An arginine, set between a proline and a valine in a surface loop, is the most distinctive residue of this largely acidic site on DNA-directed RNA polymerase subunit omega. The binder was an antibody Fv.

Target: MARVTVEDCLEHVDNRFELVMLSTKRARQLATGGKEPRVAWENDKPTVVALREIAEGIVTNEFIAAEEIVTEDPVFAAFEDENNEAV

Starting Fv: VH: QVQLQQSGPGLVKPSQTLSLTCGISGDSISSTSYAWNWLRQSPSRGLEWLGRTYLASKWFNDYAVSMKSRITINPDTSRNQFSLQLNSVTPEDTAVYYCARRPFSYLADSRDDGDVWGRGTLVTVSS VL: QSVLTQPPSASGTPGQRVTISCSGSSSFNGKSTINWYQQVPGKPPKLLIYYNNRRPSGVSDRFSGSKSGTSASLAISGLQSEDEADYYCEAPLASTLSYVFGGGTKLTVL

Modelled complex:
Amino acid sequence: MARVTVEDCLEHVDNRFELVMLSTKRARQLATGGKEPRVAWENDKPTVVALREIAEGIVTNEFIAAEEIVTEDPVFAAFEDENNEAV
Amino acid sequence: QVQLQQSGPGLVKPSQTLSLTCGISGDSISSTSYAWNWLRQSPSRGLEWLGRTYLASKWFNDYAVSMKSRITINPDTSRNQFSLQLNSVTPEDTAVYYCARRPFSYLADSRDDGDVWGRGTLVTVSS
Amino acid sequence: QSVLTQPPSASGTPGQRVTISCSGSSSFNGKSTINWYQQVPGKPPKLLIYYNNRRPSGVSDRFSGSKSGTSASLAISGLQSEDEADYYCEAPLASTLSYVFGGGTKLTVL
């Protein structure tokens, strides 16, 4: 089964060079950066999962940047205003 | 075969919470092939996507930027349904609300009939 | 300013070919996939085209979609009276994982 093609990804990135750069960044987030993919794993490697996310239009450079901002402070995020009513 | 059955009140007062439920028959909410969406339509604002819930590596929610501070969509796997809550409503939230099963993976689902939509629920926000 | 712009109306005669355009703002400069919906009055929208040019099963091959640059088109060949409906394009906003619809095009079959 052809799960994802370069043509599918090229609907969402300008060229193959950008595709390699984007998929490599996302694959690192999935493999070592503690991020969860927005598609099912299906026993695929992180690089294939990243390509599937790109082909679905989910993952862009803006998405990757937004994911980097959120992840390092789960405890700090838990002290946001949603918890002030407990006092 | 797959049907979506919407329920919830048709009249809500300003500043209250709009709550709707969408029941699913003929499919499972836990299908990874689809996302479970809420949308709405009004004469003044047209057709608007509000958000979705879906199962991928885990359960995710995505919300329209304009709604993100007020909206919650929850799956209920035990009842095979999903809900919409929209807080702090105003008359501008008056619309026909739809739930819809929409393909999540366009690469894998070219076979399965596209979307399934509920019939719509008119919700009027009025004092 | 709308993210997706459609003409408010279109018309044609039975048997003709009609196209409906959908133009994206700078956010959608050729790198978003486009869906097309048909809505008959009193009914929910029905998906006609997804991923720019793919048809769900059960949709007539009289409907086709295409995309070039920041523009997308829905084409309806062999126009029939039952094609009289509203047509909407939809695209993802990649930076937000959200979707937006065009303002819709009312198609009249003369």

All structures and effects described here were predicted by a model, and none was checked by experiment. Binder residues are marked HC (heavy chain) or LC (light chain) and numbered sequentially along each chain; unmarked residues belong to the target. Each round was compared with the template, the best design up to that point.

Round 1 combined HC Ser57Asn, HC Phe60Leu, HC Phe104Leu and LC Tyr51Thr. The serine had hydrogen-bonded to Glu36 and the Pro37 backbone, both phenylalanines had lain against Arg38, and the tyrosine had bonded to Asp8, His12 and Ala55. The variant came out far behind in the prediction. It could not be placed reliably on the target, perhaps because three aromatic rings were removed at once.

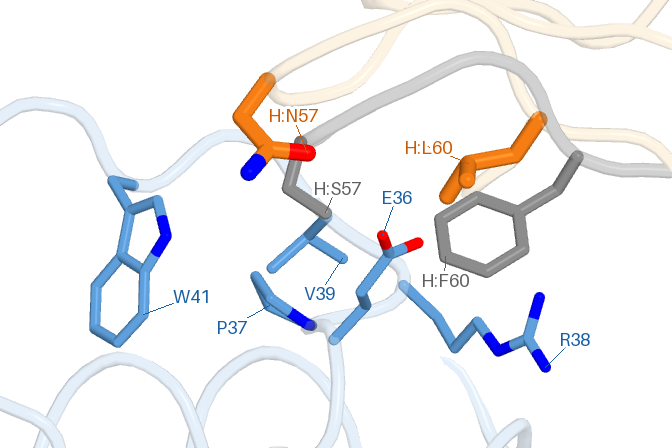
HC Ser57Asn and HC Phe60Leu near Glu36, Pro37 and Arg38, with old side chains gray, new ones orange and target residues blue. In every panel, a dashed line is a polar contact in that particular model; a bond that most other predictions lack is treated as absent in the text.

Round 2 introduced HC Tyr54Asp, HC Phe60Glu, LC Lys31Tyr and LC Arg54His. The two HC residues had contacted Arg38, the lysine had rested along His12 to Asp14, and the arginine had formed a salt bridge with Asp8. The calculation strongly disfavored the set. No dependable complex emerged; adding two acids and removing two positive charges probably suited this acidic surface poorly.

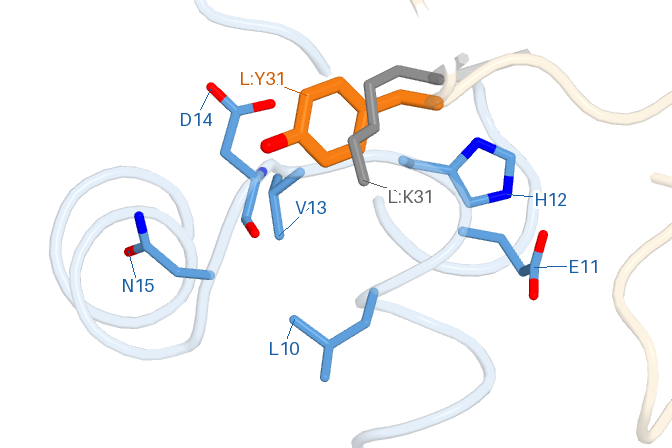
LC Lys31Tyr beside Glu11 to Asp14, with the variant laid onto the template's pose.

Round 3 made HC Phe60Trp, LC Thr33His, LC Pro92Lys and LC Ala94Ser. The phenylalanine had packed against Pro37 and Arg38 and the threonine against His12, while the other two had no stable contacts. These changes were predicted to improve binding and became the template. HC Trp60 extended the packing to Glu36 and hydrogen-bonded to the Pro37 backbone, as its larger ring and indole NH would allow. LC Lys92 bonded to the Glu56 backbone and LC Ser94 met Gly57, although LC His33 held no steady contact. The added contacts plausibly shared the credit.

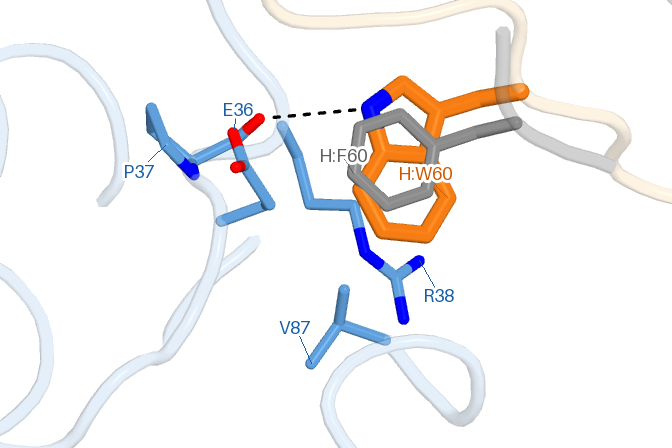
HC Phe60Trp beside Glu36, Pro37 and Arg38.

In round 4, the changes were HC Tyr54Asn, HC Arg102Lys and HC Tyr106Arg. HC Tyr54 had bonded to the Arg38 backbone, HC Tyr106 had grazed Glu56, and HC Arg102 had no lasting contact. This design came out behind in the prediction. The asparagine kept the backbone bond, but the new arginine only brushed Arg3 and Glu56. The cost may have been indirect, since HC Ser105 lost its bond to Glu56 and LC Lys31 its bond to His12.

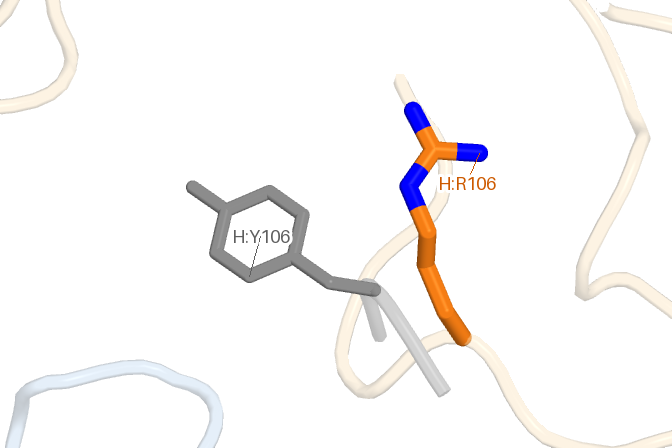
HC Tyr106Arg, with the old binder laid onto the new pose and no target residue near enough to draw.

Round 5 placed aliphatic side chains through HC Tyr54Val, HC Trp60Leu, HC Phe104Ile and LC Leu97Ile. The original residues had engaged the Arg38 backbone, Glu36 to Arg38, Val39 and Ile58, respectively. A large impairment of binding was predicted. HC Val54 lost contact, HC Ile104 hardly reached the target, and LC Ile97 added packing on Arg38. HC Leu60 and HC Ser57 both let go of Pro37, suggesting that leucine could not replace the indole's broad face and hydrogen bond.

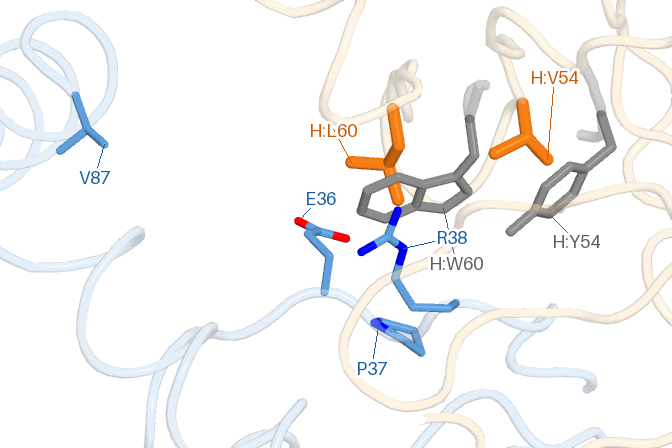
HC Trp60Leu and HC Tyr54Val near Glu36, Pro37 and Arg38.

Round 6 brought together HC Tyr54Arg, HC Phe104Tyr, HC Tyr106Arg and LC Tyr51Val. The first two sites had contacted the Arg38 backbone and Val39; HC Tyr106 had lightly touched Glu56, and LC Tyr51 Asp8 and Glu11. The calculation disfavored the combination. The pose shifted, HC Tyr104 packed against Ile58, and neither HC Arg106 nor LC Val51 held the target. HC Arg54 kept the backbone bond, but its positive charge near Arg38 may have contributed to the shift.

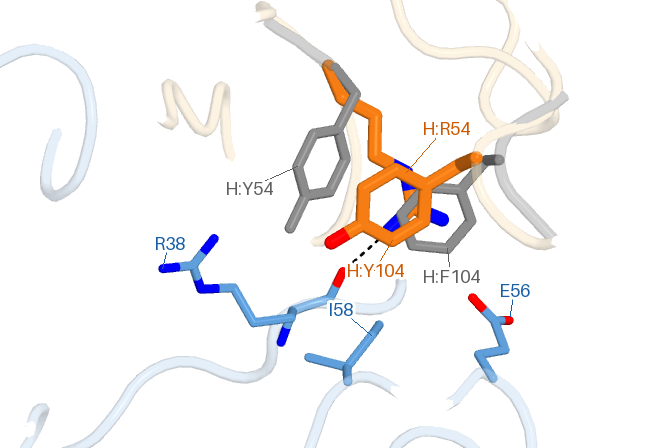
HC Phe104Tyr and HC Tyr54Arg with Arg38, Glu56 and Ile58, the old binder laid onto the new pose.

Round 7 applied HC Tyr54Ile, HC Tyr106Asp and LC Ser94Thr to residues that had met the Arg38 backbone, the edge of Glu56 and Gly57, respectively. In the prediction it fell far behind. The isoleucine made no steady contact, and the threonine still lay against Gly57. HC Asp106 bonded to Glu56 through its backbone, but an acid next to that glutamate was probably unwelcome.

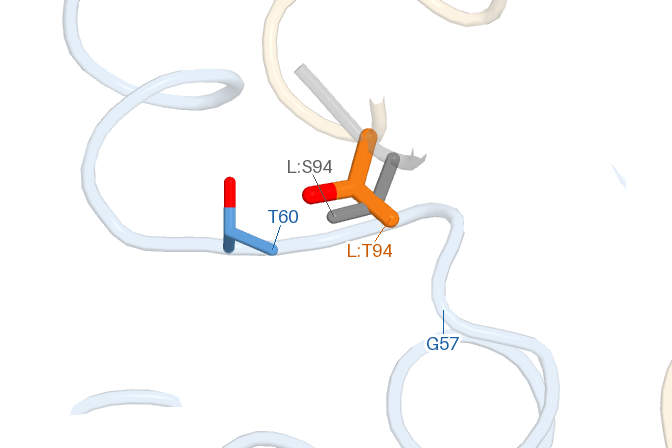
LC Ser94Thr beside Gly57 and Thr60.

Round 8 replaced three serines through HC Ser57Thr, HC Ser105Gly and LC Ser94Trp. They had bonded to Glu36 and Pro37, bonded to Glu56, and packed against Gly57, respectively. Binding was predicted to be greatly impaired, and no reliable pose was found. Glycine removed a bonding hydroxyl, while the two larger residues may have crowded close contacts.

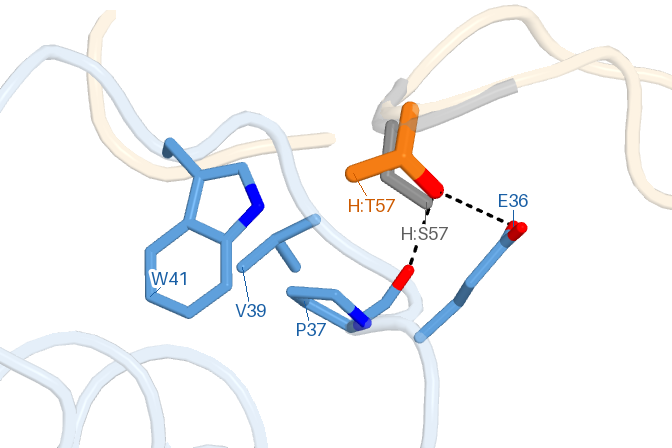
HC Ser57Thr near Glu36, Pro37 and Val39.

Round 9 consisted of HC Ala56Arg, HC Tyr106Leu and LC Lys31Tyr. The alanine had packed against Val39 and the tyrosine had skimmed Glu56; the lysine had contacted Glu11 and His12 and formed a salt bridge with Asp14. The result was heavily disfavored by the calculation. HC Arg56 lay against Arg38, and neither HC Leu106 nor LC Tyr31 kept a contact. Losing the lysine's charge pairing was a likely contributor.

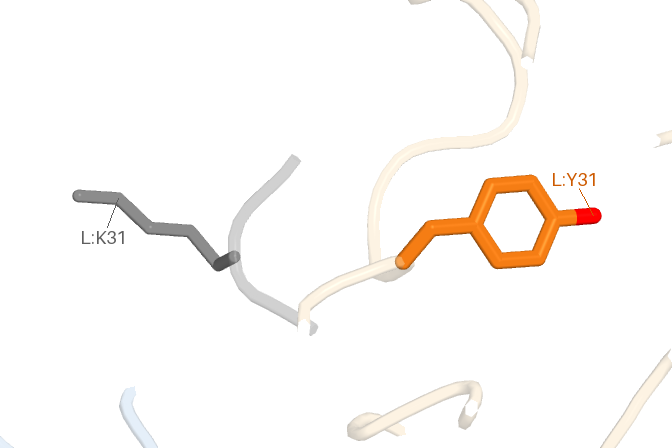
LC Lys31Tyr, with the old binder laid onto the new pose and no target residue within drawing range.

In round 10, HC Tyr54His, HC Phe104Met, HC Tyr106Glu and LC Leu97Arg replaced residues touching the Arg38 backbone, Val39, the edge of Glu56 and Ile58, respectively. The prediction put this variant far behind the template. The histidine only grazed Arg38, the methionine moved to Ile58, and the glutamate made a backbone bond to Glu56. LC Arg97 stayed on Ile58, but both it and HC Arg52 now sat close to Arg38, suggesting charge repulsion.

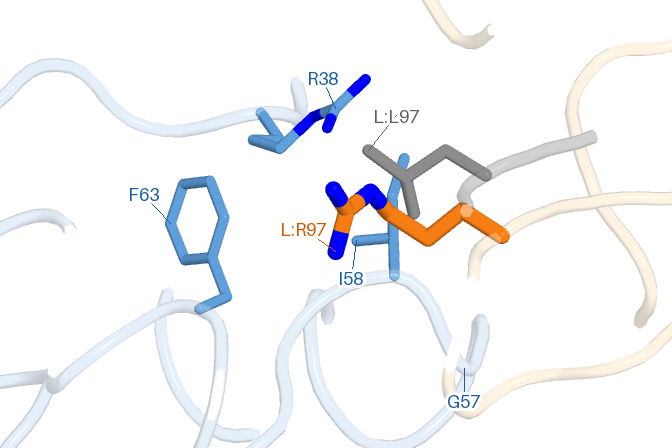
LC Leu97Arg among Arg38, Ile58 and Phe63.

Round 11 paired the reversion HC Trp60Phe with HC Thr32Ser, HC Phe104Leu and HC Tyr106Phe. The tryptophan had covered Glu36 to Arg38 and HC Phe104 had met Val39; the threonine and tyrosine had only brushed Ala40 and Glu56. These changes were predicted to impair binding. In a shifted pose, HC Phe106 bonded to the Glu56 backbone, but the residues at HC 32 and HC 104 made little or no contact. HC Phe60 retained the packing without the bond to Pro37, consistent with a role for the indole NH.

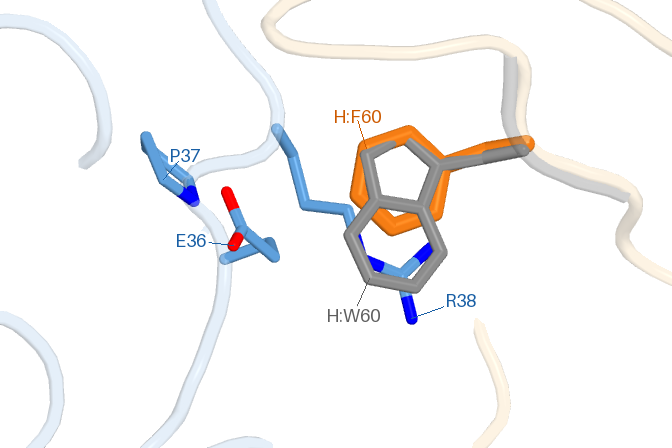
HC Trp60Phe with Glu36, Pro37 and Arg38, the old binder laid onto the new pose.

Round 12 introduced HC Tyr54Gly, HC Ser57Ala and HC Phe104Gln, whose predecessors had together held the stretch from Glu36 to Val39. The calculation disfavored it by a wide margin and gave no trustworthy placement. Removing two rings and a hydroxyl probably left too little to hold this loop.

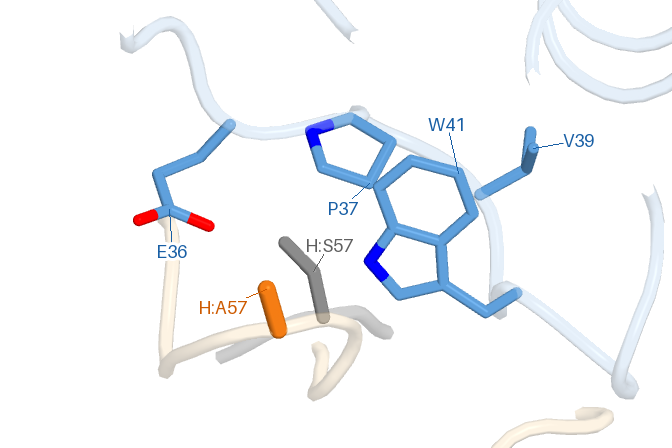
HC Ser57Ala near Glu36, Pro37 and Val39.

Round 13 made HC Thr32Met, HC Leu107Phe and LC Leu97Gln. The threonine had grazed Ala40, HC Leu107 had packed against Val4, Asp8 and Ala55, and LC Leu97 against Ile58. The variant came out behind in the prediction. Yet HC Phe107 added Glu56 to its partners, LC Gln97 gained a bond to the Ile58 backbone, and the methionine still brushed Ala40. The contacts did not explain the decline.

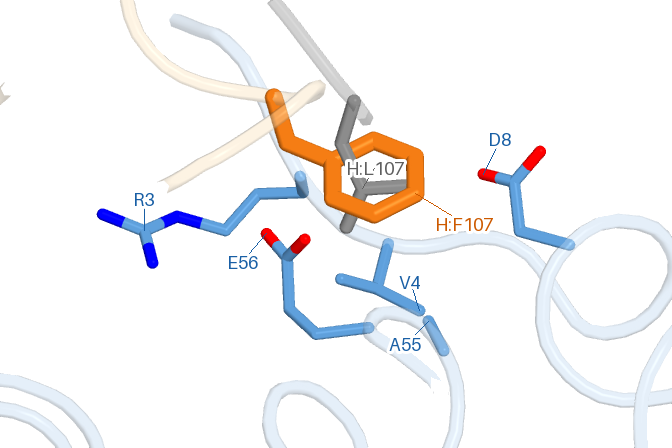
HC Leu107Phe beside Val4, Asp8, Ala55 and Glu56.

Round 14 combined HC Ser57Tyr, HC Ser105Gly, LC Ser94Gly and LC Leu97Phe. The HC serines had bonded to Glu36, Pro37 and Glu56, while the LC residues had rested on Gly57 and Ile58. A severe loss of binding was predicted. With the pose unresolved, lost serine bonds and crowding by the new rings were both possible causes.

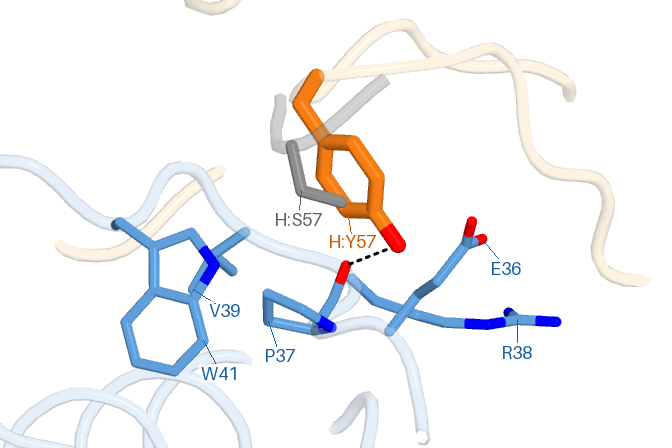
HC Ser57Tyr beside Glu36 to Val39.

Round 15 comprised HC Ser57His, HC Trp60Asp, HC Leu107Trp and LC Ser94Tyr. The first two sites had held Glu36 to Arg38, the leucine had met Val4, Asp8 and Ala55, and LC Ser94 had met Gly57. This design landed far behind in the prediction, without a credible pose. An acid had replaced the indole next to Glu36, and three bulkier residues may have obstructed the approach.

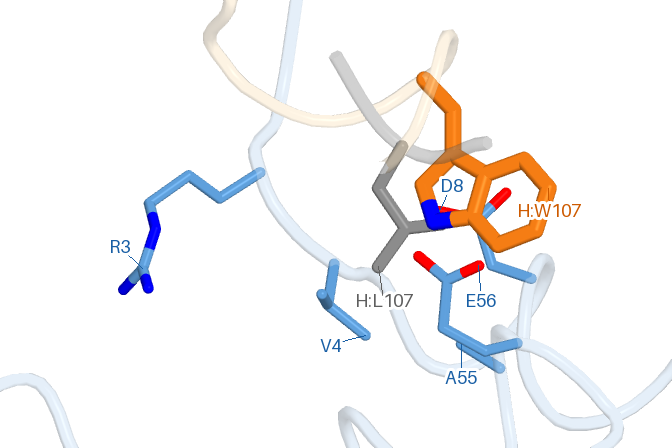
HC Leu107Trp near Val4, Asp8, Ala55 and Glu56.

Round 16 applied HC Phe104Tyr, HC Tyr106Arg and LC Arg54Lys. The phenylalanine had packed against Val39, the tyrosine had skimmed Glu56, and the arginine had no stable partner in this template. The calculation favored the set, which became the template. HC Tyr104 bonded to the Arg38 backbone and packed against Arg38 and Ile58, HC Arg106 made a backbone bond to Glu56, and LC Lys54 formed a salt bridge with Glu11. The new hydroxyl and charge pair probably helped. Both HC changes had also appeared in round 6, so their value seemed to depend on the accompanying changes.

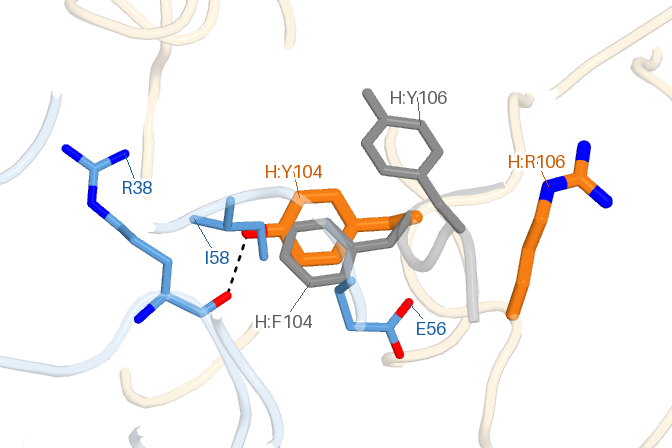
HC Phe104Tyr and HC Tyr106Arg with Arg38, Glu56 and Ile58, the old binder laid onto the new pose.

Round 17 made HC Ser57Ala, LC Ser94Asp and LC Ser95Asp. HC Ser57 had bonded to the Pro37 and Val39 backbones, and the LC serines had packed against Thr60 and Glu62. The changes were predicted to impair binding sharply. The alanine still touched Pro37 but made neither bond, LC Asp94 sat near the like charge of Glu62, and LC Asp95 scarcely reached that residue. Lost bonds and repulsion probably acted together.

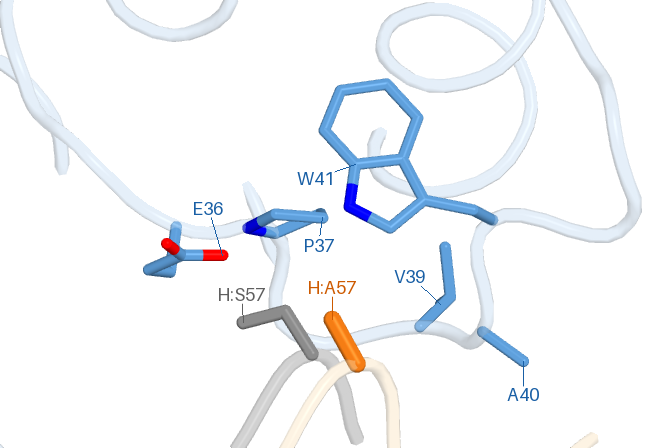
HC Ser57Ala beside Pro37, Val39 and Ala40.

Round 18 introduced HC Tyr54Asn, HC Arg102Lys, HC Asp109Ser and LC Tyr51Ser. The HC tyrosine had bonded to Arg38 and the LC tyrosine to the Glu56 backbone; the other two had no steady contacts. The variant came out ahead in the prediction and was carried forward. None of the new residues held the target, and although HC Thr32 gained packing on Ala40, the contacts did not explain the gain. Removing an acid may have suited the negative surface. The first two changes had also been part of round 4, so they did not guarantee improvement.

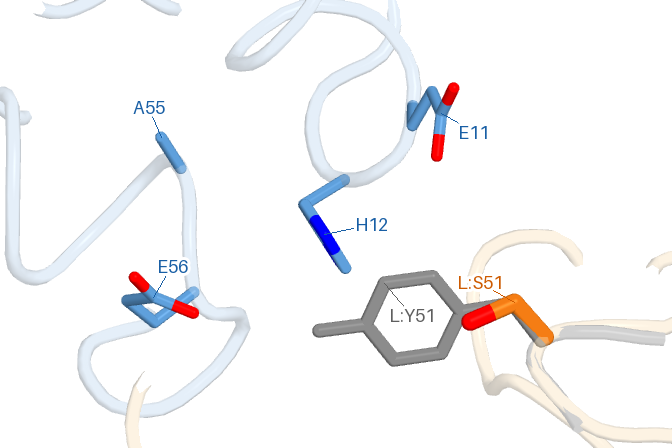
LC Tyr51Ser near Glu11, His12, Ala55 and Glu56.

The best design overall carried the changes of rounds 3, 16 and 18. It came out far ahead of the starting Fv in the prediction, with a confidently modelled interface.

Final Fv: VH: QVQLQQSGPGLVKPSQTLSLTCGISGDSISSTSYAWNWLRQSPSRGLEWLGRTNLASKWWNDYAVSMKSRITINPDTSRNQFSLQLNSVTPEDTAVYYCARKPYSRLASSRDDGDVWGRGTLVTVSS VL: QSVLTQPPSASGTPGQRVTISCSGSSSFNGKSHINWYQQVPGKPPKLLIYSNNKRPSGVSDRFSGSKSGTSASLAISGLQSEDEADYYCEAKLSSTLSYVFGGGTKLTVL

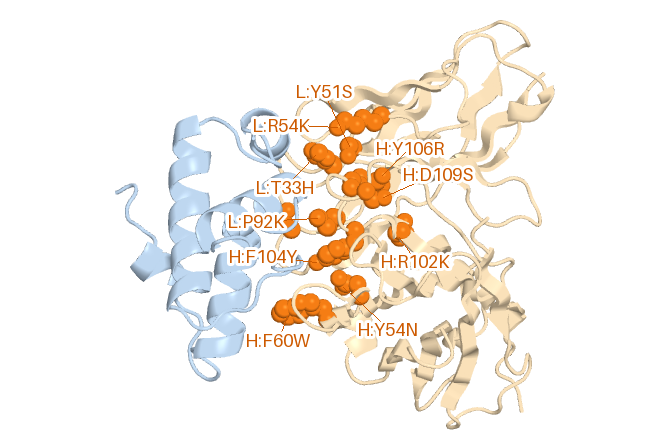
The final complex, with the target pale blue, the binder pale orange and side chains that differ from the start as orange spheres.

Because changes always came in groups, the preferences at individual positions remained inferences. Around Glu36 to Val39, the predictions favored aromatic residues that could also hydrogen-bond to the target backbone, namely HC Trp60 and HC Tyr104, alongside the salt bridge from HC Asp62 to Arg38. They favored a small hydroxyl at HC 57, where every replacement of serine was part of a heavily disfavored design. Glu56 was held by HC Ser105 and by backbone bonds from HC Arg106 and HC Leu107. Leucine was the preferred packing residue at HC 107, against Ala55, and at LC 97, against Ile58 and Phe63.

On the light chain, the calculations favored lysines at LC 31, 54 and 92, facing Leu10 to Asp14, Glu11 and the Gly57 backbone, with LC His33 against His12 and small neutral serines at LC 94 and 95. The tyrosines at HC 54 and LC 51 could be given up in the right context. The predictions argued against new acids near Glu36, Glu56 or Glu62, extra arginines beside Arg38, bulk in place of the contacting serines, and non-aromatic residues at HC 60 or HC 104.